# Designing a nanobody against a DUF2187 domain-containing protein

Let's begin with one glutamate. It sat on a strand of the target, a DUF2187 domain-containing protein from Lacticaseibacillus, and much of the binder gathered around it. A carboxylate can take part in hydrogen bonds, but it sits less comfortably against purely greasy side chains. Everything here, structures and outcomes alike, was computed; nothing was measured in an assay.

The target, possibly one domain of a longer protein: MDAITRDAIVACAANGNMEHDFIGQVVKVYENSALVQILEHHADDRMNARELLHQVVISLRQMTVMTPGRPAEEEAAEALESVG

The binder was a nanobody, numbered straight along its chain: EVQLVESGGGLVQAGGFLRLSCELRGSSFSRSFMAWFRQAPGKEREFVAGMGSTTIYAEFVKGRFTISRDNAKSTVYLQMSSLKPEDTAIYFCARFDFRSGSGREGGFDYWGRGTQVTVSS

The two are predicted to dock like this:
Amino acid sequence: MDAITRDAIVACAANGNMEHDFIGQVVKVYENSALVQILEHHADDRMNARELLHQVVISLRQMTVMTPGRPAEEEAAEALESVG
Amino acid sequence: EVQLVESGGGLVQAGGFLRLSCELRGSSFSRSFMAWFRQAPGKEREFVAGMGSTTIYAEFVKGRFTISRDNAKSTVYLQMSSLKPEDTAIYFCARFDFRSGSGREGGFDYWGRGTQVTVSS
């Protein structure tokens, strides 16, 4: 099971903001969700994606990694550098 | 019956190139997201490239591979160049299904049998 980290390409399940599954890239990871840049979507979600400016926050439970992002160790190290 | 048929694999020297083809039979090809994955011995299958309205490449590709499609032939291609021994793997074609429904994960629902690519040093 690959970790969900920044830059990962993920398959995302439909939710209240997107009517169908979509493919995106992880922009930022939170405790139980991530901000995802929408890359590919069903045609029926064209206006939904536009209204979202092609970015959506979605639960980590609703995504599967297609391509790994930054290593979890590297992401954790960057987070520590940003905290005084 | 939905089938994905890969072809174009073979043996090539490092620095060479190959063009893989994958034909989708028995289902609609238009507007589908088609992808190539690969699996080297002892390793997990990994995403290489995918194409729908845009293209997505794995980081390791670094501009060496180009995905394309011909909707009239229901075929997706992977043009591989600057091949390295590390690219040796079985390459699989897959189709992604953008399904509706709360809580259902998206995924690649159809897979080809694969085509072997071997890059000698």

That glutamate was E40. In the starting design, the binder's F33, S53, T54 and F98 all met it. Nearby, binder F96 and F98 covered target I23 and F22, and binder R99 paired backbone to backbone with target D21. Further along, binder F47 and F108 lay against target M66. Each variant below was built on the working design, meaning the best one so far.

## The rim of the site and the far arm of CDR3

The first variant carried R31T, in CDR1. R31 had only grazed the target's A43. If R31T was introduced into the binder, binding to the target was predicted to stay about the same, so the starting design remained the working design. T31 found no lasting partner on the target. The arginine had probably contributed little here, leaving little to lose.

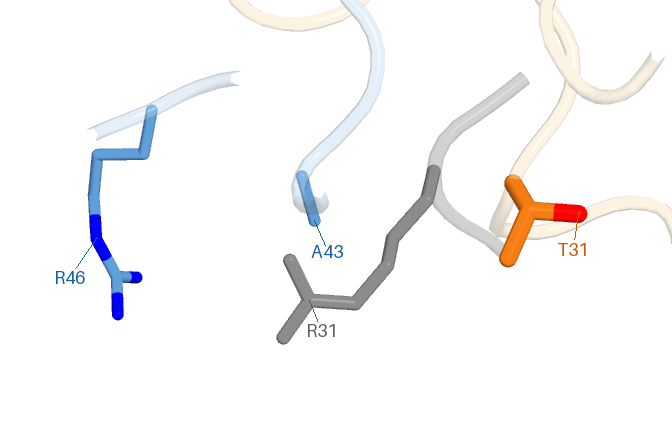
Close-up of R31T with target residues A43 and R46; the old side chain is gray, the new one orange and the target blue. In every panel, a dashed line is a polar contact in that particular model; only those that persist from model to model count as bonds in the text.

Next came E105R/G106P, in CDR3. E105 had brushed the target's T64, and G106 had brushed its A11. For E105R/G106P, the model expected binding to rise, and the pair was carried forward. R105 now hydrogen-bonded to T64, while P106 rested against A11, C12, A13 and D21. Binder F96 also reached target F22. Proline offers more nonpolar surface than glycine, which may have helped, but the two mutations were never separated.

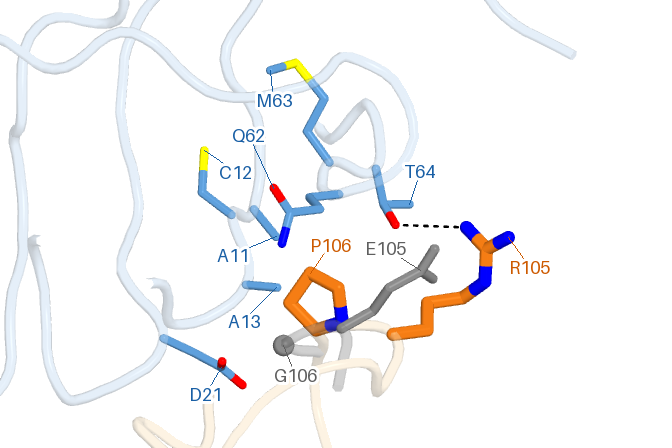
Close-up of E105R/G106P with target residues A11, C12, A13, D21, Q62, M63 and T64.

## Around E40 and H20

The next variant was G52L/D97E. G52, in CDR2, had skimmed target E40; D97, in CDR3, had skimmed target D21. On this prediction, G52L/D97E would make binding no different, and the working design stood. L52 now lay on E40, while E97 still only skimmed D21. Binder F98 gained I23 and the backbone of R99 gained a hydrogen bond to D21, but F96 let go of F22. A greasy leucine against a carboxylate probably bought little.

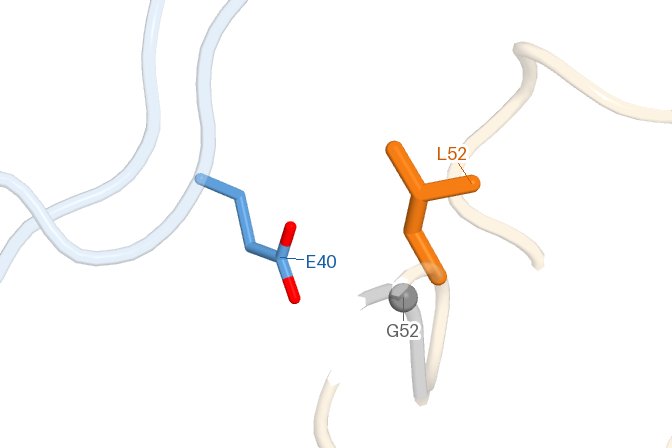
Close-up of G52L with target residue E40.

Then S100Q/R105H, both in CDR3. S100 had rested on the target's H20, and R105 had hydrogen-bonded to T64. If S100Q/R105H was introduced, binding was predicted to stay about the same; neither mutation was kept. Q100 still covered H20, but H105 held nothing steadily. The bond to T64 may have been worth little, though a small gain from Q100 could have masked its loss.

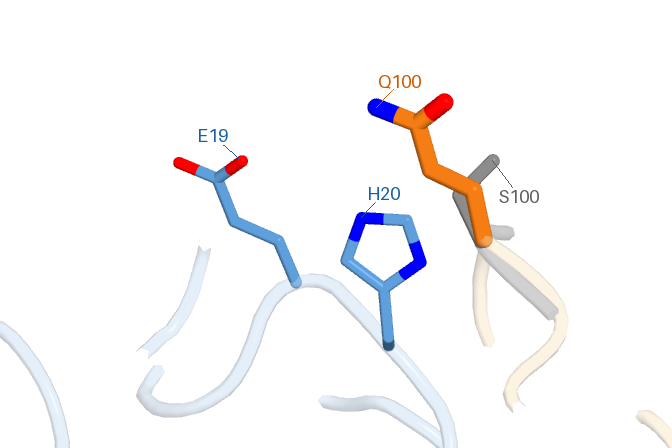
Close-up of S100Q with target residues E19 and H20.

G52L returned in G52L/S53H, both in CDR2. G52 had skimmed E40, while S53 had hydrogen-bonded to it through both backbone and side chain. For G52L/S53H, the model expected binding to hold, and the working design was unchanged. L52 and H53 both lay against E40, and H53 kept the backbone bond but not the side-chain one. Elsewhere, R105 gained hydrogen bonds to the backbone of target R61 and M63, and F96 lost F22. These gains and losses plausibly cancelled out.

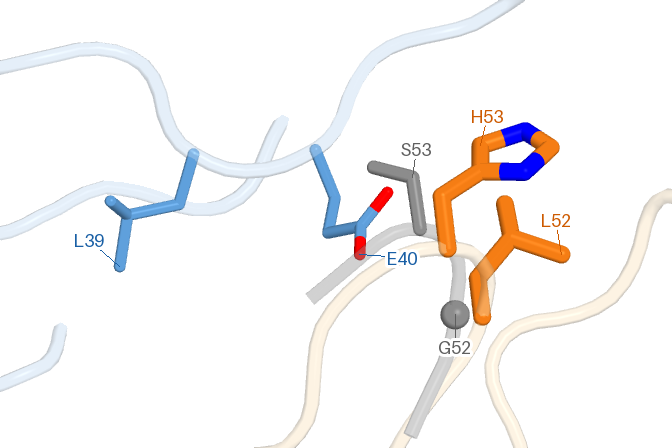
Close-up of G52L/S53H with target residues L39 and E40.

## Along the CDR3 loop

R104A tested a CDR3 arginine that had no steady contact with the target. On this prediction, R104A would make binding no different, so R104 stayed. A104 had no steady contact either. An arginine side chain with no partner likely added little.

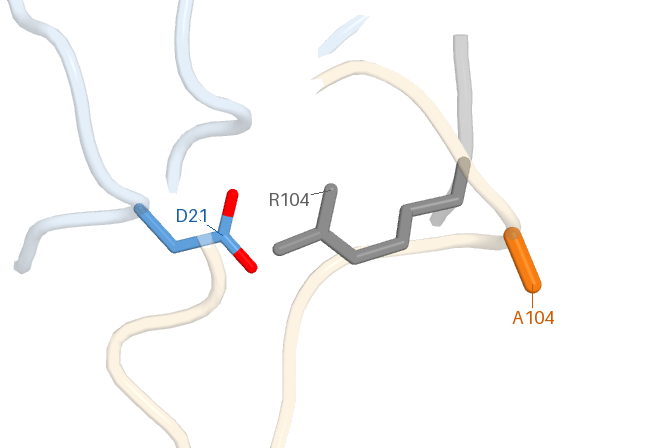
Close-up of R104A with target residue D21.

F98V/R105E followed. F98 had covered the target's F22, E40, H41 and H42, and R105 had hydrogen-bonded to T64. If F98V/R105E was introduced, binding to the target was predicted to weaken greatly, and the pair was dropped. V98 reached only H20 and H42, and E105 merely grazed T64. The binder's R99 lost both its backbone pairing and its salt bridge with D21, and S100 lost H20. Valine is smaller than phenylalanine and has no ring, so it probably covered this patch poorly; how much R105E added is unknown.

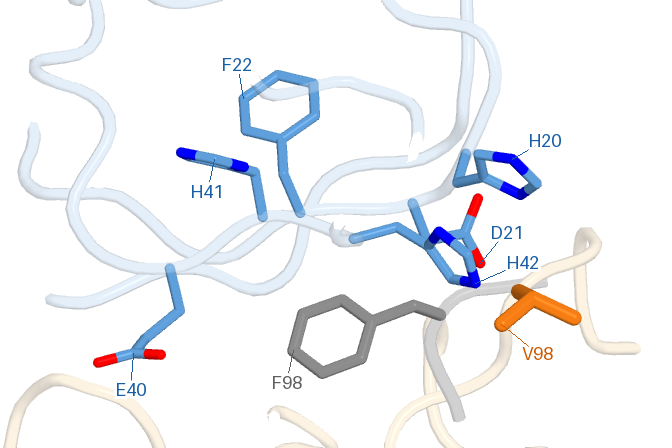
Close-up of F98V with target residues H20, D21, F22, E40, H41 and H42.

F108G came next, near the end of CDR3, where F108 had lain against the target's M66. For F108G, the model expected binding to rise, and G108 joined the working design. G108 itself touched nothing steadily. Instead, framework residue F37 met M66, and F47 gained I9 along with a backbone-to-backbone hydrogen bond to M66. In exchange, I56 lost I9, and F96 lost A11 and D21. Removing the bulky ring may have let the framework settle closer to M66.

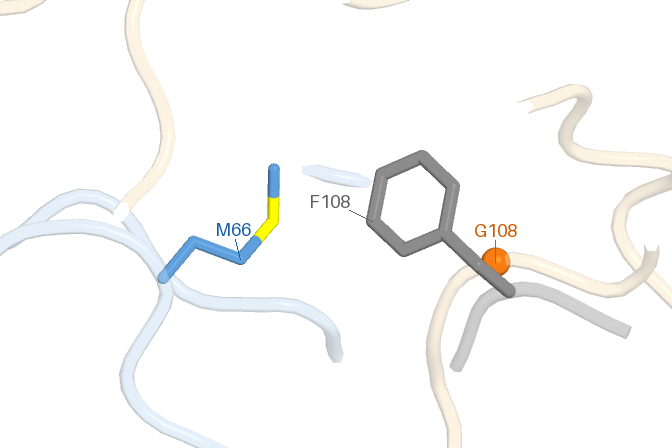
Close-up of F108G with target residue M66.

T54Y/F98Q then changed two residues around E40. T54, in CDR2, had hydrogen-bonded through its side chain to E40 and to the backbone of L39, and through its own backbone to E40. F98 had covered D21, F22, I23, E40, H41 and H42. On this prediction, T54Y/F98Q would make binding much weaker, and the working design was retained. The model could not place this variant reliably, so its new contacts can't be read. Glutamine lacks phenylalanine's aromatic surface and tyrosine is much bulkier than threonine; either change could have hurt.

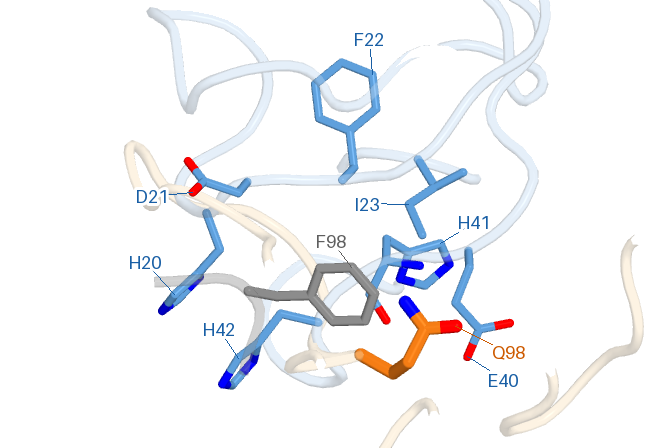
Close-up of F98Q, laid onto the earlier design's pose, with target residues H20, D21, F22, I23, E40, H41 and H42.

G107M took up the position beside G108. G107 had just brushed the target's A11. If G107M was introduced, binding to the target was predicted to weaken greatly, so the glycine stayed. M107 only brushed T64, and framework F47 lost I9. The long side chain may have crowded the loop, though these contacts alone don't fully explain so large a drop.

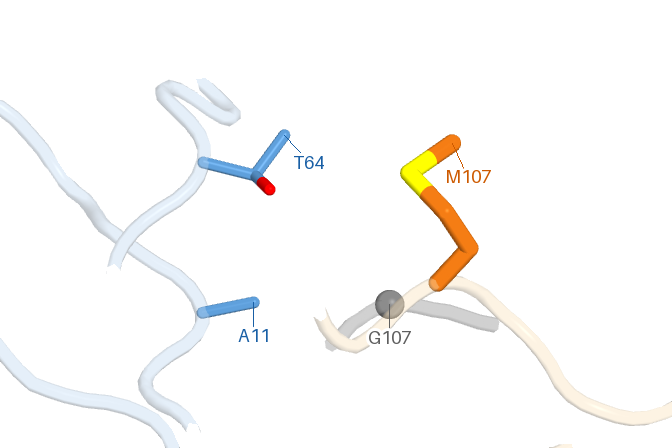
Close-up of G107M with target residues A11 and T64.

R104P/R105Q worked on the neighbouring arginines. R104 had no steady contact, and R105 now only grazed T64. For R104P/R105Q, the model expected binding to fall sharply, and both arginines stayed. P104 did gain A13, Q62 and M63, and I56 regained I9, while Q105 grazed A11 and T64. But F37 lost M66 and F47 lost I9; E44 also moved away from the like-charged D2. Proline stiffens a backbone, which may have shifted the loop, but the pair leaves the cause open.

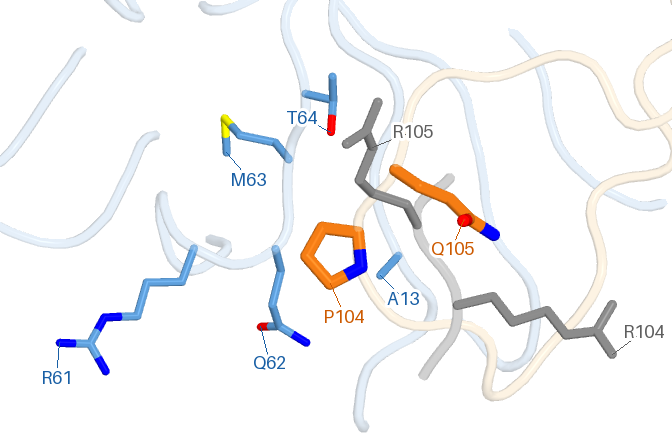
Close-up of R104P/R105Q, with the old binder laid onto the new pose, and target residues A13, R61, Q62, M63 and T64.

D97G/R105G placed two glycines in the same loop. D97 had grazed the target's H42, and R105 had grazed T64. On this prediction, D97G/R105G would make binding weaker, and neither was adopted. G97 grazed D21, and G105 grazed A11, C12, A13 and D21. I56 regained I9, P106 reached F22 and the backbone of R99 hydrogen-bonded to D21, yet F37 again lost M66 and F47 lost I9. E44 moved away from D2 here too. Glycine's added flexibility may have cost the loop some order.

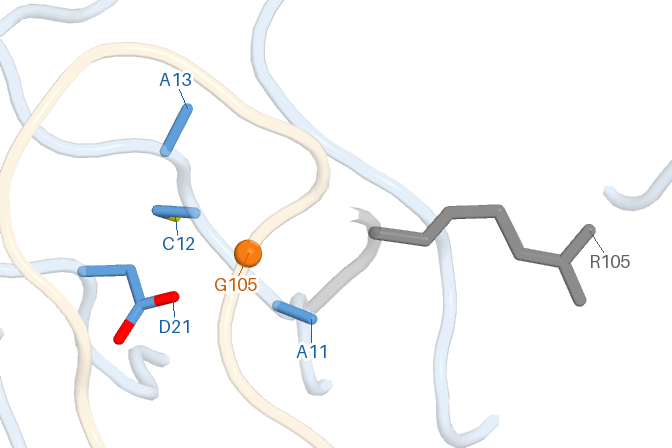
Close-up of R105G, with the old binder laid onto the new pose, and target residues A11, C12, A13 and D21.

## Back to the strand with E40

F33S/A58G changed CDR1 and CDR2 together. F33 had lain across target I23 and E40, and A58 against target T67. If F33S/A58G was introduced, binding to the target was predicted to weaken greatly, and the working design held its place. The variant had no dependable predicted placement. Serine is small and polar, so it probably left I23 poorly covered, but A58G may share the blame.

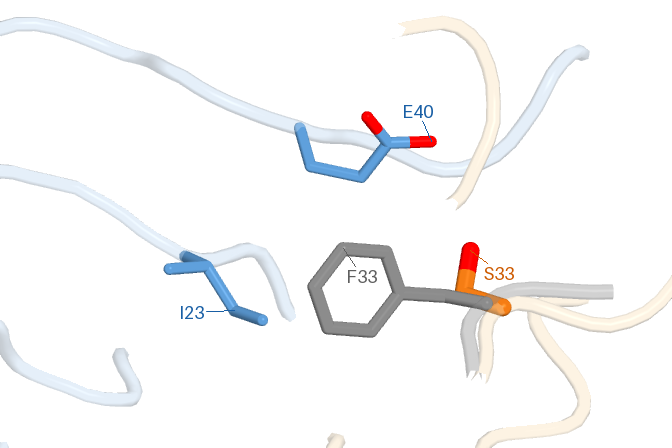
Close-up of F33S, laid onto the earlier design's pose, with target residues I23 and E40.

T54F/F98L revisited a familiar pair. T54 had its hydrogen bonds to E40 and the L39 backbone, and F98 its broad contact from D21 to H42. For T54F/F98L, the model expected binding to fall sharply; both original residues remained. Again, the placement was too uncertain to read contacts from. Leucine is greasy but not aromatic, and phenylalanine cannot hydrogen-bond through its side chain, so either loss could matter.

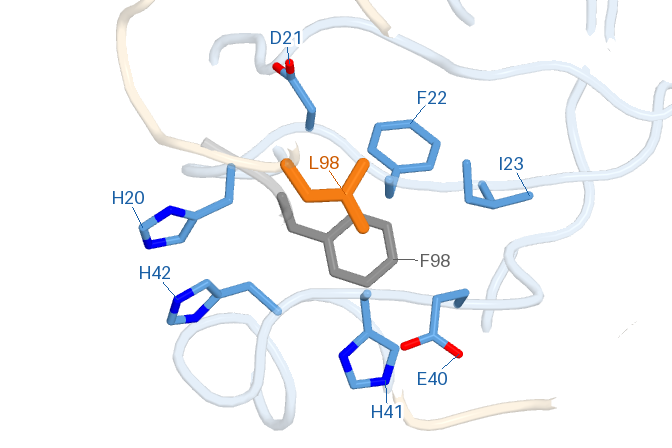
Close-up of F98L with target residues H20, D21, F22, I23, E40, H41 and H42.

T54I changed T54 alone, with the same hydrogen bonds at stake. On this prediction, T54I would make binding much weaker, and threonine was kept. I54 lay against L39 and kept its backbone bond to E40, but the side-chain hydrogen bonds were gone. F47 also lost I9, and A58 lost T67. Isoleucine is close to threonine in shape but has no hydroxyl, so that group probably mattered.

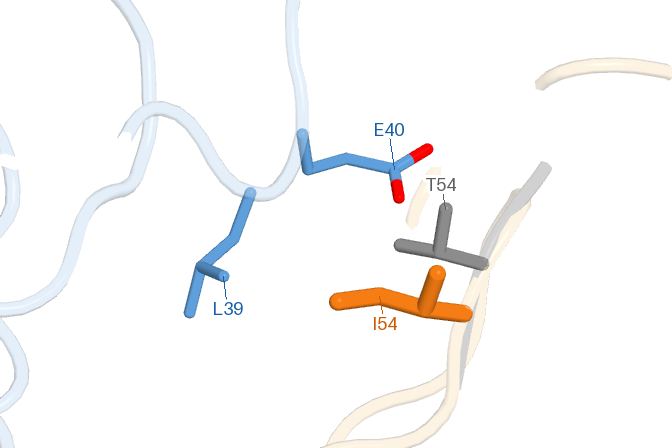
Close-up of T54I with target residues L39 and E40.

S53H, this time without G52L, replaced a serine bound to E40 through backbone and side chain. If S53H was introduced, binding to the target was predicted to stay about the same, and the working design was left as it was. H53 kept only the backbone bond. The serine's side-chain bond was probably worth little by itself.

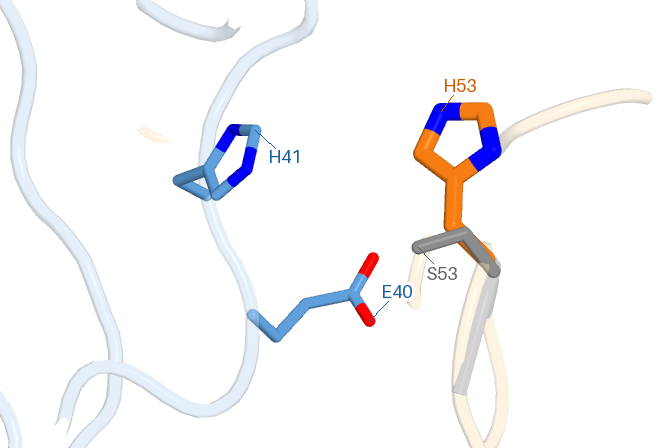
Close-up of S53H with target residues E40 and H41.

The best design overall was therefore the starting nanobody with E105R/G106P/F108G, and its binding was predicted to be far stronger than the starting design's.

The final binder: EVQLVESGGGLVQAGGFLRLSCELRGSSFSRSFMAWFRQAPGKEREFVAGMGSTTIYAEFVKGRFTISRDNAKSTVYLQMSSLKPEDTAIYFCARFDFRSGSGRRPGGDYWGRGTQVTVSS

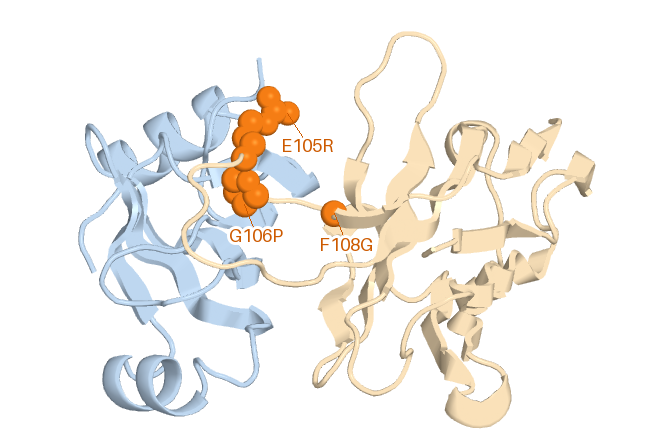
The whole final complex, with the target in pale blue, the binder in pale orange and the side chains that differ from the start as orange spheres.

## What this target wants from a binder

The predictions favor a small hydroxyl side chain at binder position 54, facing E40 and the L39 backbone; isoleucine alone was costly there. Position 53 was more forgiving, since histidine served about as well as serine while the backbone bond to E40 remained.

They also favor large aromatics at 98, over F22, I23 and the histidines, and at 33, over I23 and E40. Valine, glutamine and leucine at 98, and serine at 33, all came with large predicted losses, though always alongside a second mutation.

Around M66, they favor framework F37 and F47 making the contact, with glycine at 108 leaving them room. Glycine at 107 also looks worth keeping, as methionine there was costly.

Proline at 106, against A11, C12, A13 and D21, looks useful, but it arrived together with R105, so the credit is shared. R105 itself remains uncertain: histidine was tolerated before F108G, while later changes to glutamine or glycine came in losing pairs. At 104, alanine was harmless, but proline is best approached with caution. Extra bulk at 52 or a trimmed side chain at 31 made no clear difference; effort is better spent protecting the contacts around E40, F22 and M66.